Substitutions in a minibinder against an MmcQ/YjbR family protein

A surface that sets opposite charges next to each other, with aromatic rings close by, poses an awkward chemical problem: a side chain that suits one neighbor may repel or crowd the next. This site, on an MmcQ/YjbR family DNA-binding protein from Sphingosinicellaceae, offered such a mixture to an 83-residue minibinder. All structures and binding outcomes here were computed, and none was measured.

Target sequence: MTFDDLTPAALALPGVTLGTSYGTPALKVAGKLICRLREDGDLALKVEDGLREALLETQADVFHTTPHYDGYPMLLVRLDVADAEQVAGLVERAWGTLASAKLRKQRQA

Starting binder sequence: SAAKERVLALEQEFSRDRRRKKPRDVDRRTREIRAIVASAPREDRALLIEFVRDEADMLEGMGGEFDPEAERFGALADEIARQ

In silico complex, binder last:
Amino acid sequence: MTFDDLTPAALALPGVTLGTSYGTPALKVAGKLICRLREDGDLALKVEDGLREALLETQADVFHTTPHYDGYPMLLVRLDVADAEQVAGLVERAWGTLASAKLRKQRQA
Amino acid sequence: SAAKERVLALEQEFSRDRRRKKPRDVDRRTREIRAIVASAPREDRALLIEFVRDEADMLEGMGGEFDPEAERFGALADEIARQ
Repeated sequence: MTFDDLTPAALALPGVTLGTSYGTPALKVAGKLICRLREDGDLALKVEDGLREALLETQADVFHTTPHYDGYPMLLVRLDVADAEQVAGLVERAWGTLASAKLRKQRQA
Repeated sequence: SAAKERVLALEQEFSRDRRRKKPRDVDRRTREIRAIVASAPREDRALLIEFVRDEADMLEGMGGEFDPEAERFGALADEIARQ
């Protein structure tokens, strides 16, 4: 999969914008990073701690991390082997943790 | 390589710095990173750039008093990428 596979569904989420974060493509909501495409081809993606740990344990061929991310709810996705539907669902989950209650209600309507 | 080992140590130090949630000596950290870049094999530059970009992103996500640090590390990443 590629980063561009994510943008149509992600931009349909209330308040999501496409831009850059320090020179590479990024998706944000309310100024907060959802994910950033890295130059090495990995996607840096915000994932809450419980799910982050589960993905790292059960799908290590797709999801990985670095000591740099310790204590921060983020992981790396190997886009060349990732399933696009799974990653799109994770982007929506990240949106749900970052979006205001007002924005989340817009999605439900 | 020696550059990769230094980056691994910095990764742990920077995660500790962020968890302490207090101002750090950004000038010193910037000098440390520039020194590593100056002595690193060309093949290690991408690692250093992404390390600095990730730090800038995480600091921006923390917001508030960390916004100036995020800007400083973002500028450093751009500087290294131009070399």

The target presented Arg36 and Arg38 on a strand, followed by Glu39 and Asp40 in a loop. It also offered a short helix of Pro67, His68 and Tyr69, and a patch around Tyr22 and Leu33. The binder's helix 3 reached all three regions, while its helix 1 lay by the target's short helix. Each design made one binder substitution in the best design so far.

After p.Glu50Ser, in helix 3, the binder was predicted to hold the target more tightly than the starting design did. Glu50 had formed salt bridges with the target's Arg36 and Arg38, but had also sat near the like charge of Glu39. Serine stayed against Arg38 and hydrogen bonded to Arg36 through its own backbone, and to the backbone of Glu39 and Asp40. A small, neutral group probably fitted this mixed-charge spot better. The substitution was carried forward.

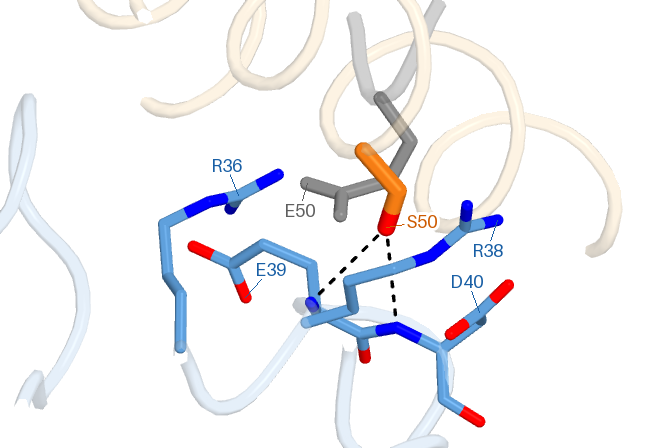
p.Glu50Ser by the target's Arg36, Arg38, Glu39 and Asp40, with the old side chain gray, the new one orange and target residues blue. Each close-up shows one of several predicted models, with close polar atoms joined by dashes; the description keeps to bonds found in a majority of the models.

Carrying p.Ser50Phe, the binder was greatly impaired in predicted binding relative to the best design so far. No reliable bound arrangement emerged, so the new contacts were unknown. A bulky ring plausibly had no room where serine had nestled against the target's acidic loop. Ser50 stayed.

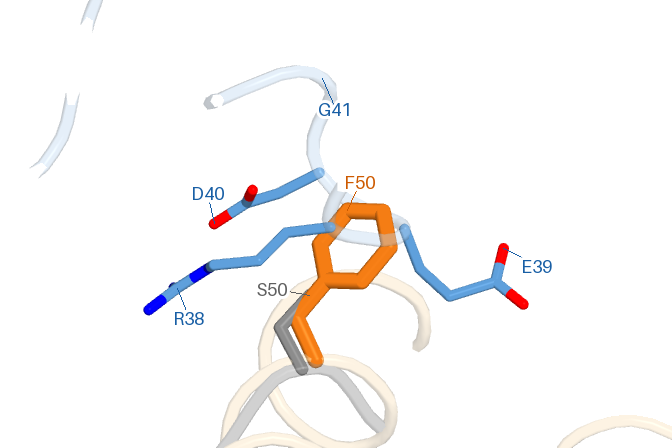
p.Ser50Phe laid onto the earlier design's pose, with the target's Arg38, Glu39, Asp40 and Gly41.

Given p.Glu11Leu in helix 1, the binder was expected to bind much worse. Glu11 had hydrogen bonded to the target's Thr66 and rested against Thr66, Pro67 and His68. Leucine kept only the His68 contact, and the binder's Ser15 and Arg18 lost hydrogen bonds to the target backbone. The glutamate, which was retained, may have helped to position the whole helix.

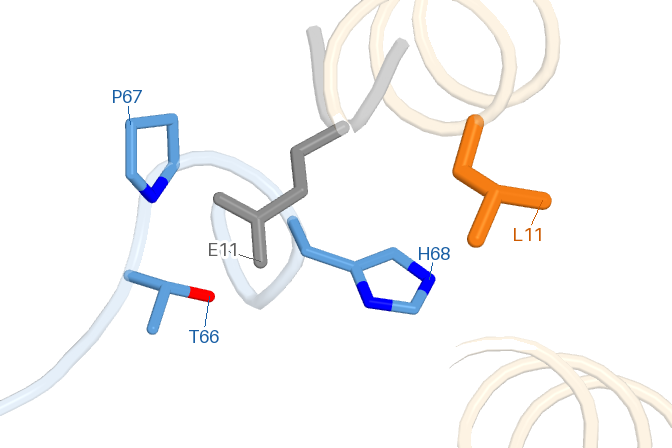
p.Glu11Leu beside the target's Thr66, Pro67 and His68.

At the same position, p.Glu11Phe strongly disfavored binding in the prediction. The complex could not be placed with confidence. Phenylalanine, like leucine, had no side-chain group to accept a hydrogen bond from the target's Thr66, which may have contributed. It was not adopted.

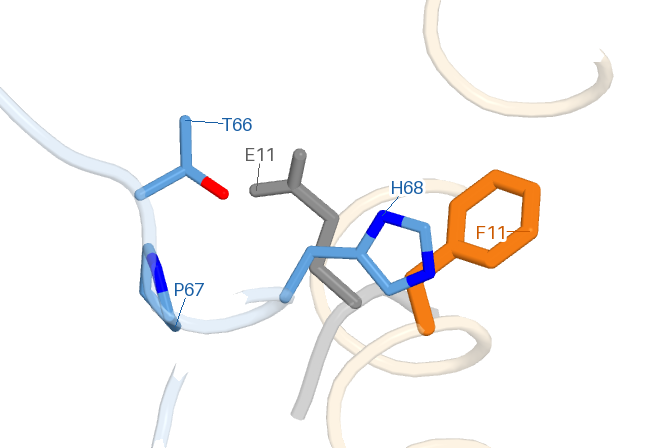
p.Glu11Phe with the target's Thr66, Pro67 and His68.

With the best design so far as the baseline, p.Asp54Val in helix 3 sharply lowered predicted affinity. Asp54 had made salt bridges with the target's Arg36 and Arg38 and a hydrogen bond to Tyr69. Valine merely lay against His68 and Tyr69, and the binder's Glu11 lost hold of Thr66 and Pro67. With Glu50 already gone, the arginine pair probably depended on this carboxylate, so Asp54 remained.

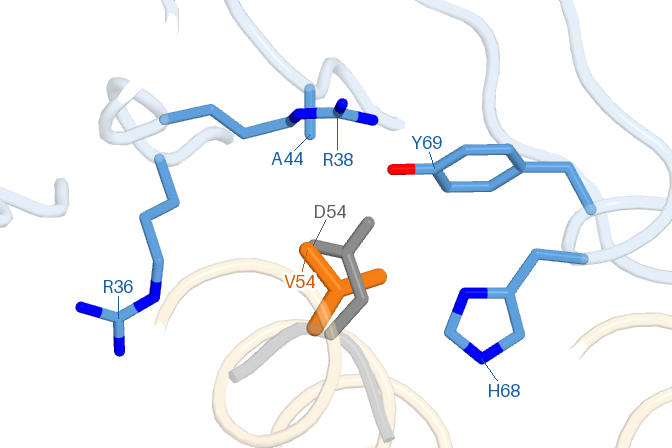
p.Asp54Val among the target's Arg36, Arg38, Ala44, His68 and Tyr69.

The neighboring p.Glu55Leu was worth a look, because it severely impaired modelled binding. Glu55 had hydrogen bonded to the target's His68, whereas leucine found no lasting partner. Helix 1 contacts also shifted, with the binder's Phe14 meeting His68 and Ser15 leaving it. The histidine apparently needed its polar partner, and Glu55 was kept.

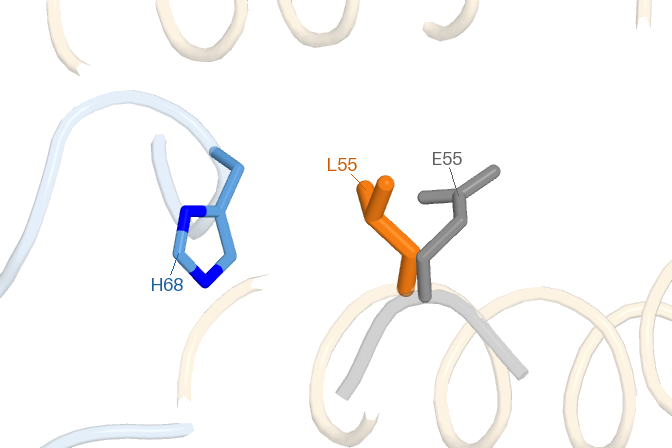
p.Glu55Leu next to the target's His68.

After p.Glu11Arg, the binder was predicted to hold the target far more loosely than the best design so far. There was no dependable pose to inspect. Arginine was polar but longer, oppositely charged and a hydrogen bond donor, so polarity alone seemed unable to replace glutamate beside the target's Thr66. Glu11 stayed.

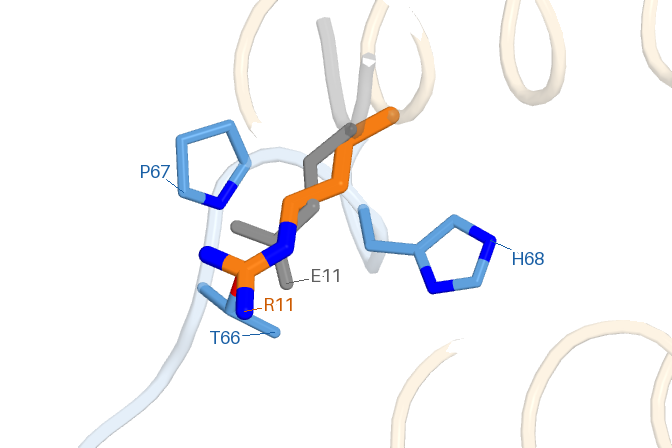
p.Glu11Arg with the target's Thr66, Pro67 and His68.

Carrying p.Asp57Tyr in helix 3, the binder was improved in predicted binding. In the best design so far, Asp57 had touched only the target's Leu33. Tyrosine spread across Tyr22, Ala26, Lys28, Leu33 and Arg36, and the binder's Glu60 regained a salt bridge with Lys28 that the starting design had made. The ring likely covered a broad nonpolar surface, including the hydrocarbon stems of lysine and arginine, that aspartate had left unused. This became the best design so far.

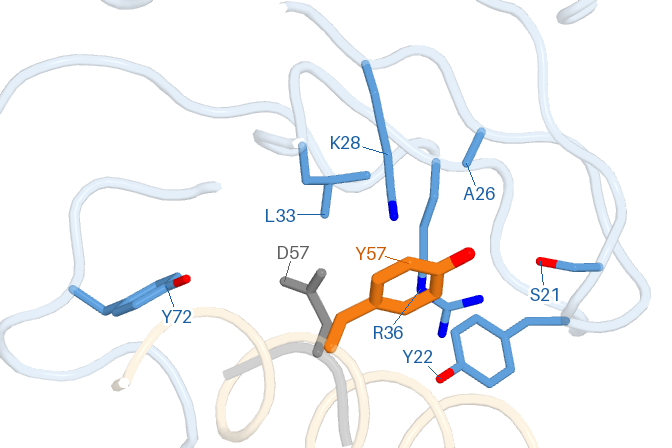
p.Asp57Tyr among the target's Ser21, Tyr22, Ala26, Lys28, Leu33, Arg36 and Tyr72.

Given p.Ser15Ala in helix 1, the binder was expected to bind better. Ser15 had hydrogen bonded to the backbone of the target's Pro67 and Asp70 and leaned on His68. Alanine kept only the His68 contact, so the contacts did not explain the gain. Its greater helix propensity, or the lower cost of burying a methyl group than a hydroxyl, may have helped. Ala15 joined Ser50 and Tyr57.

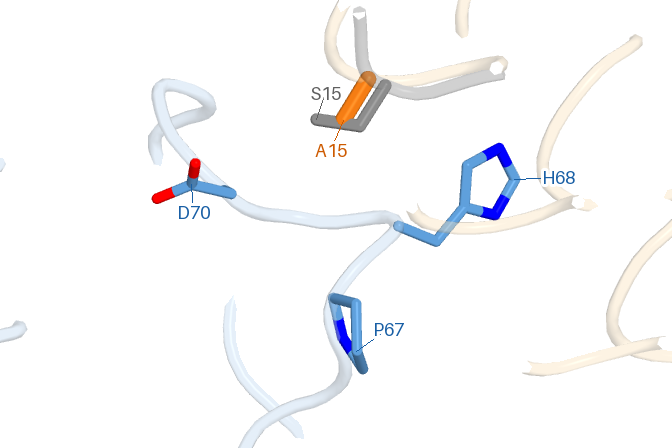
p.Ser15Ala beside the target's Pro67, His68 and Asp70.

In helix 3, p.Ser50Arg heavily disfavored predicted binding. Arginine gained a salt bridge with the target's Asp40, but brought positive charge close to Arg38 and gave up serine's hydrogen bonds to Arg36, Glu39 and Asp40. Glutamate, phenylalanine and arginine had now all fared worse than serine, suggesting that small size mattered here and that either charge met an unfriendly neighbor. Ser50 was retained.

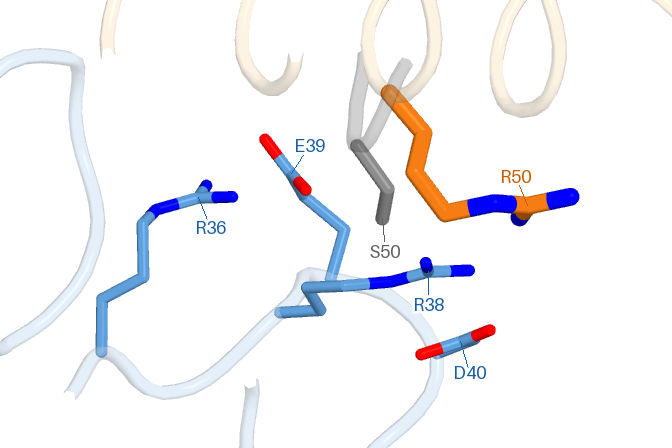
p.Ser50Arg among the target's Arg36, Arg38, Glu39 and Asp40.

Against the best design so far, p.Ala15Asp lowered predicted affinity by a wide margin. Alanine had sat against the target's His68, while the aspartate variant yielded no trustworthy pose. A carboxylate was probably hard to accommodate near the backbone carbonyls of Pro67 and Asp70, where neutral serine and alanine had both fitted. Ala15 remained.

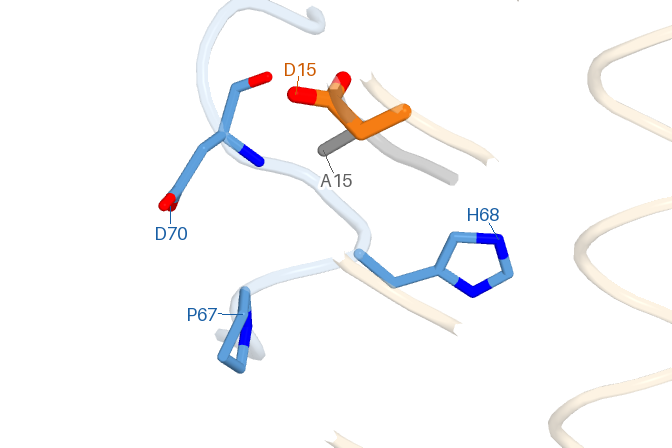
p.Ala15Asp with the target's Pro67, His68 and Asp70.

A return to p.Glu11Phe, now alongside Tyr57 and Ala15, merited a look because it greatly impaired computed binding. This time a pose emerged, in which the ring touched the target's His68 but lacked glutamate's Thr66 hydrogen bond and Pro67 contact. Farther off, the binder's Arg53 and Tyr57 both left Tyr22, hinting that position 11 influenced how the whole binder sat. Glu11 was again kept.

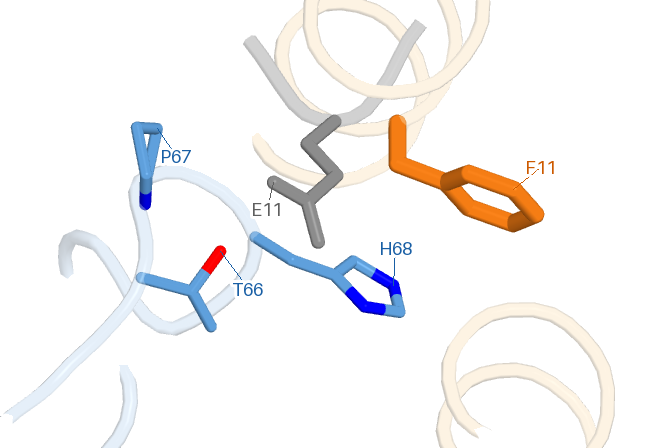
p.Glu11Phe beside the target's Thr66, Pro67 and His68.

After p.Phe51Asn in helix 3, the modelled binder held the target much more loosely than the best design so far. Phe51 had rested against the target's His68, whereas asparagine only grazed His68 and Arg38. The binder's Leu8 and Arg18 also lost contact with Pro67 and Tyr72, respectively. A small amide apparently could not supply the broad surface that the ring had offered the histidine, and Phe51 stayed.

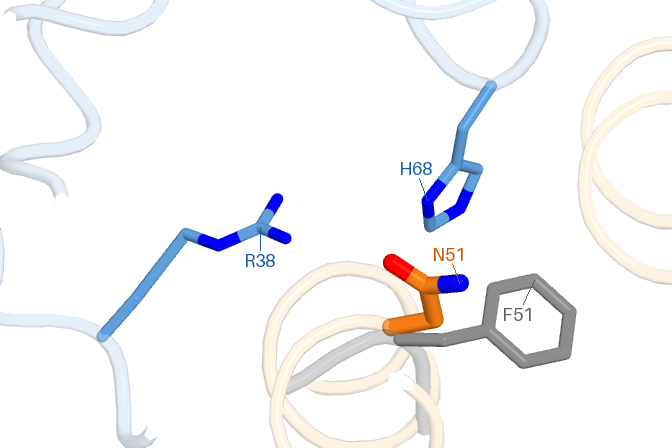
p.Phe51Asn near the target's Arg38 and His68.

Carrying p.Ala46Lys, also in helix 3, the binder was essentially unchanged in predicted binding. Both side chains lay against the target's Glu39 and Asp40, and lysine formed no salt bridge with either. Its charged tip may simply have stayed in solvent. The best design so far kept Ala46.

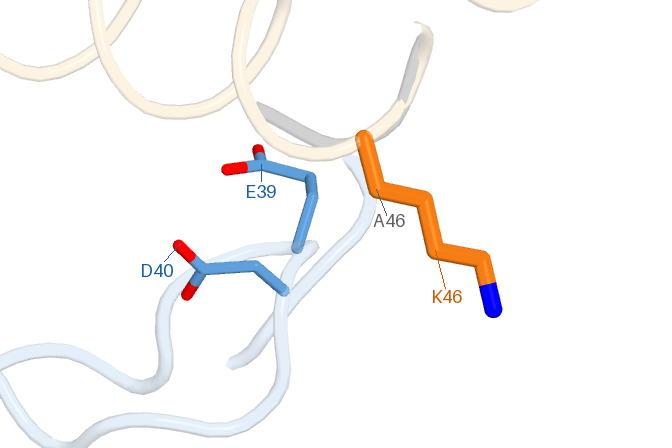
p.Ala46Lys beside the target's Glu39 and Asp40.

Given p.Glu55Gln, the binder was expected to bind far worse. Glutamine still touched the target's His68 but lost the hydrogen bond, with no other contact changing. Since both leucine and this close mimic of glutamate had fallen short, the histidine seemed to favor the carboxylate itself. Glu55 was retained.

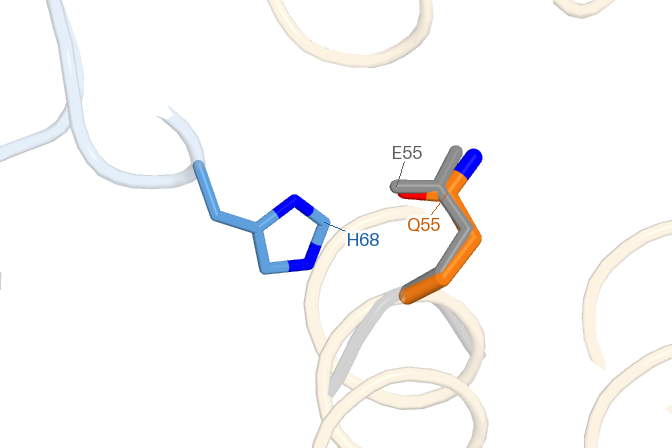
p.Glu55Gln next to the target's His68.

In helix 3, p.Ile49Arg strongly disfavored binding in the prediction. Arginine kept isoleucine's contact with the target's Glu39 and added a salt bridge to it. Elsewhere, however, the binder lost the hydrogen bond from Glu11 to Thr66 and the contacts of Arg18 with Tyr72 and Ala46 with Asp40. The binder's Arg53 already paired with Glu39, so a second arginine may have added little while disturbing the fit. Ile49 stayed.

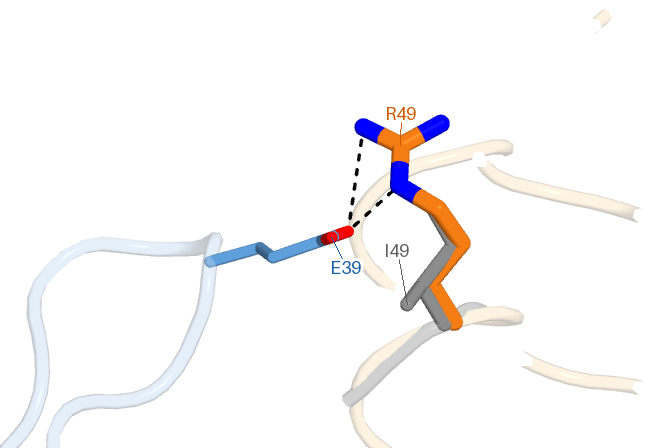
p.Ile49Arg beside the target's Glu39.

The best design overall was p.Ser15Ala + p.Glu50Ser + p.Asp57Tyr. It was predicted to bind far better than the starting design, with a confidently modelled interface.

Final binder sequence: SAAKERVLALEQEFARDRRRKKPRDVDRRTREIRAIVASAPREDRALLISFVRDEAYMLEGMGGEFDPEAERFGALADEIARQ

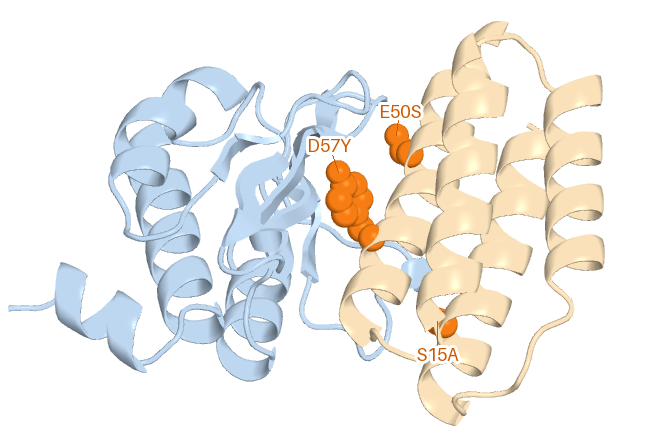
The whole final complex, with the target pale blue, the binder pale orange and the side chains that differ from the start as orange spheres.

Around the target's short helix, the predictions favored binder glutamates at position 11, hydrogen bonded to Thr66, and position 55, hydrogen bonded to His68. They also favored the ring of Phe51 and the small, neutral Ala15 against that histidine. For the target's Arg36 and Arg38, they favored the binder's Asp54, with a small serine at position 50 bonding to the adjoining acidic loop. The target's patch around Tyr22 and Leu33 suited a broad aromatic side chain, the binder's Tyr57.

The predictions argued against replacing the binder's carboxylates at 11, 54 and 55, swapping the ring at 51 for a small polar group, putting bulk or charge at 50, or adding an acid at 15. Extra positive charge facing the target's Glu39 and Asp40 brought no predicted benefit: it was neutral at binder position 46 and very costly at 49 and 50, even though both arginines formed new salt bridges.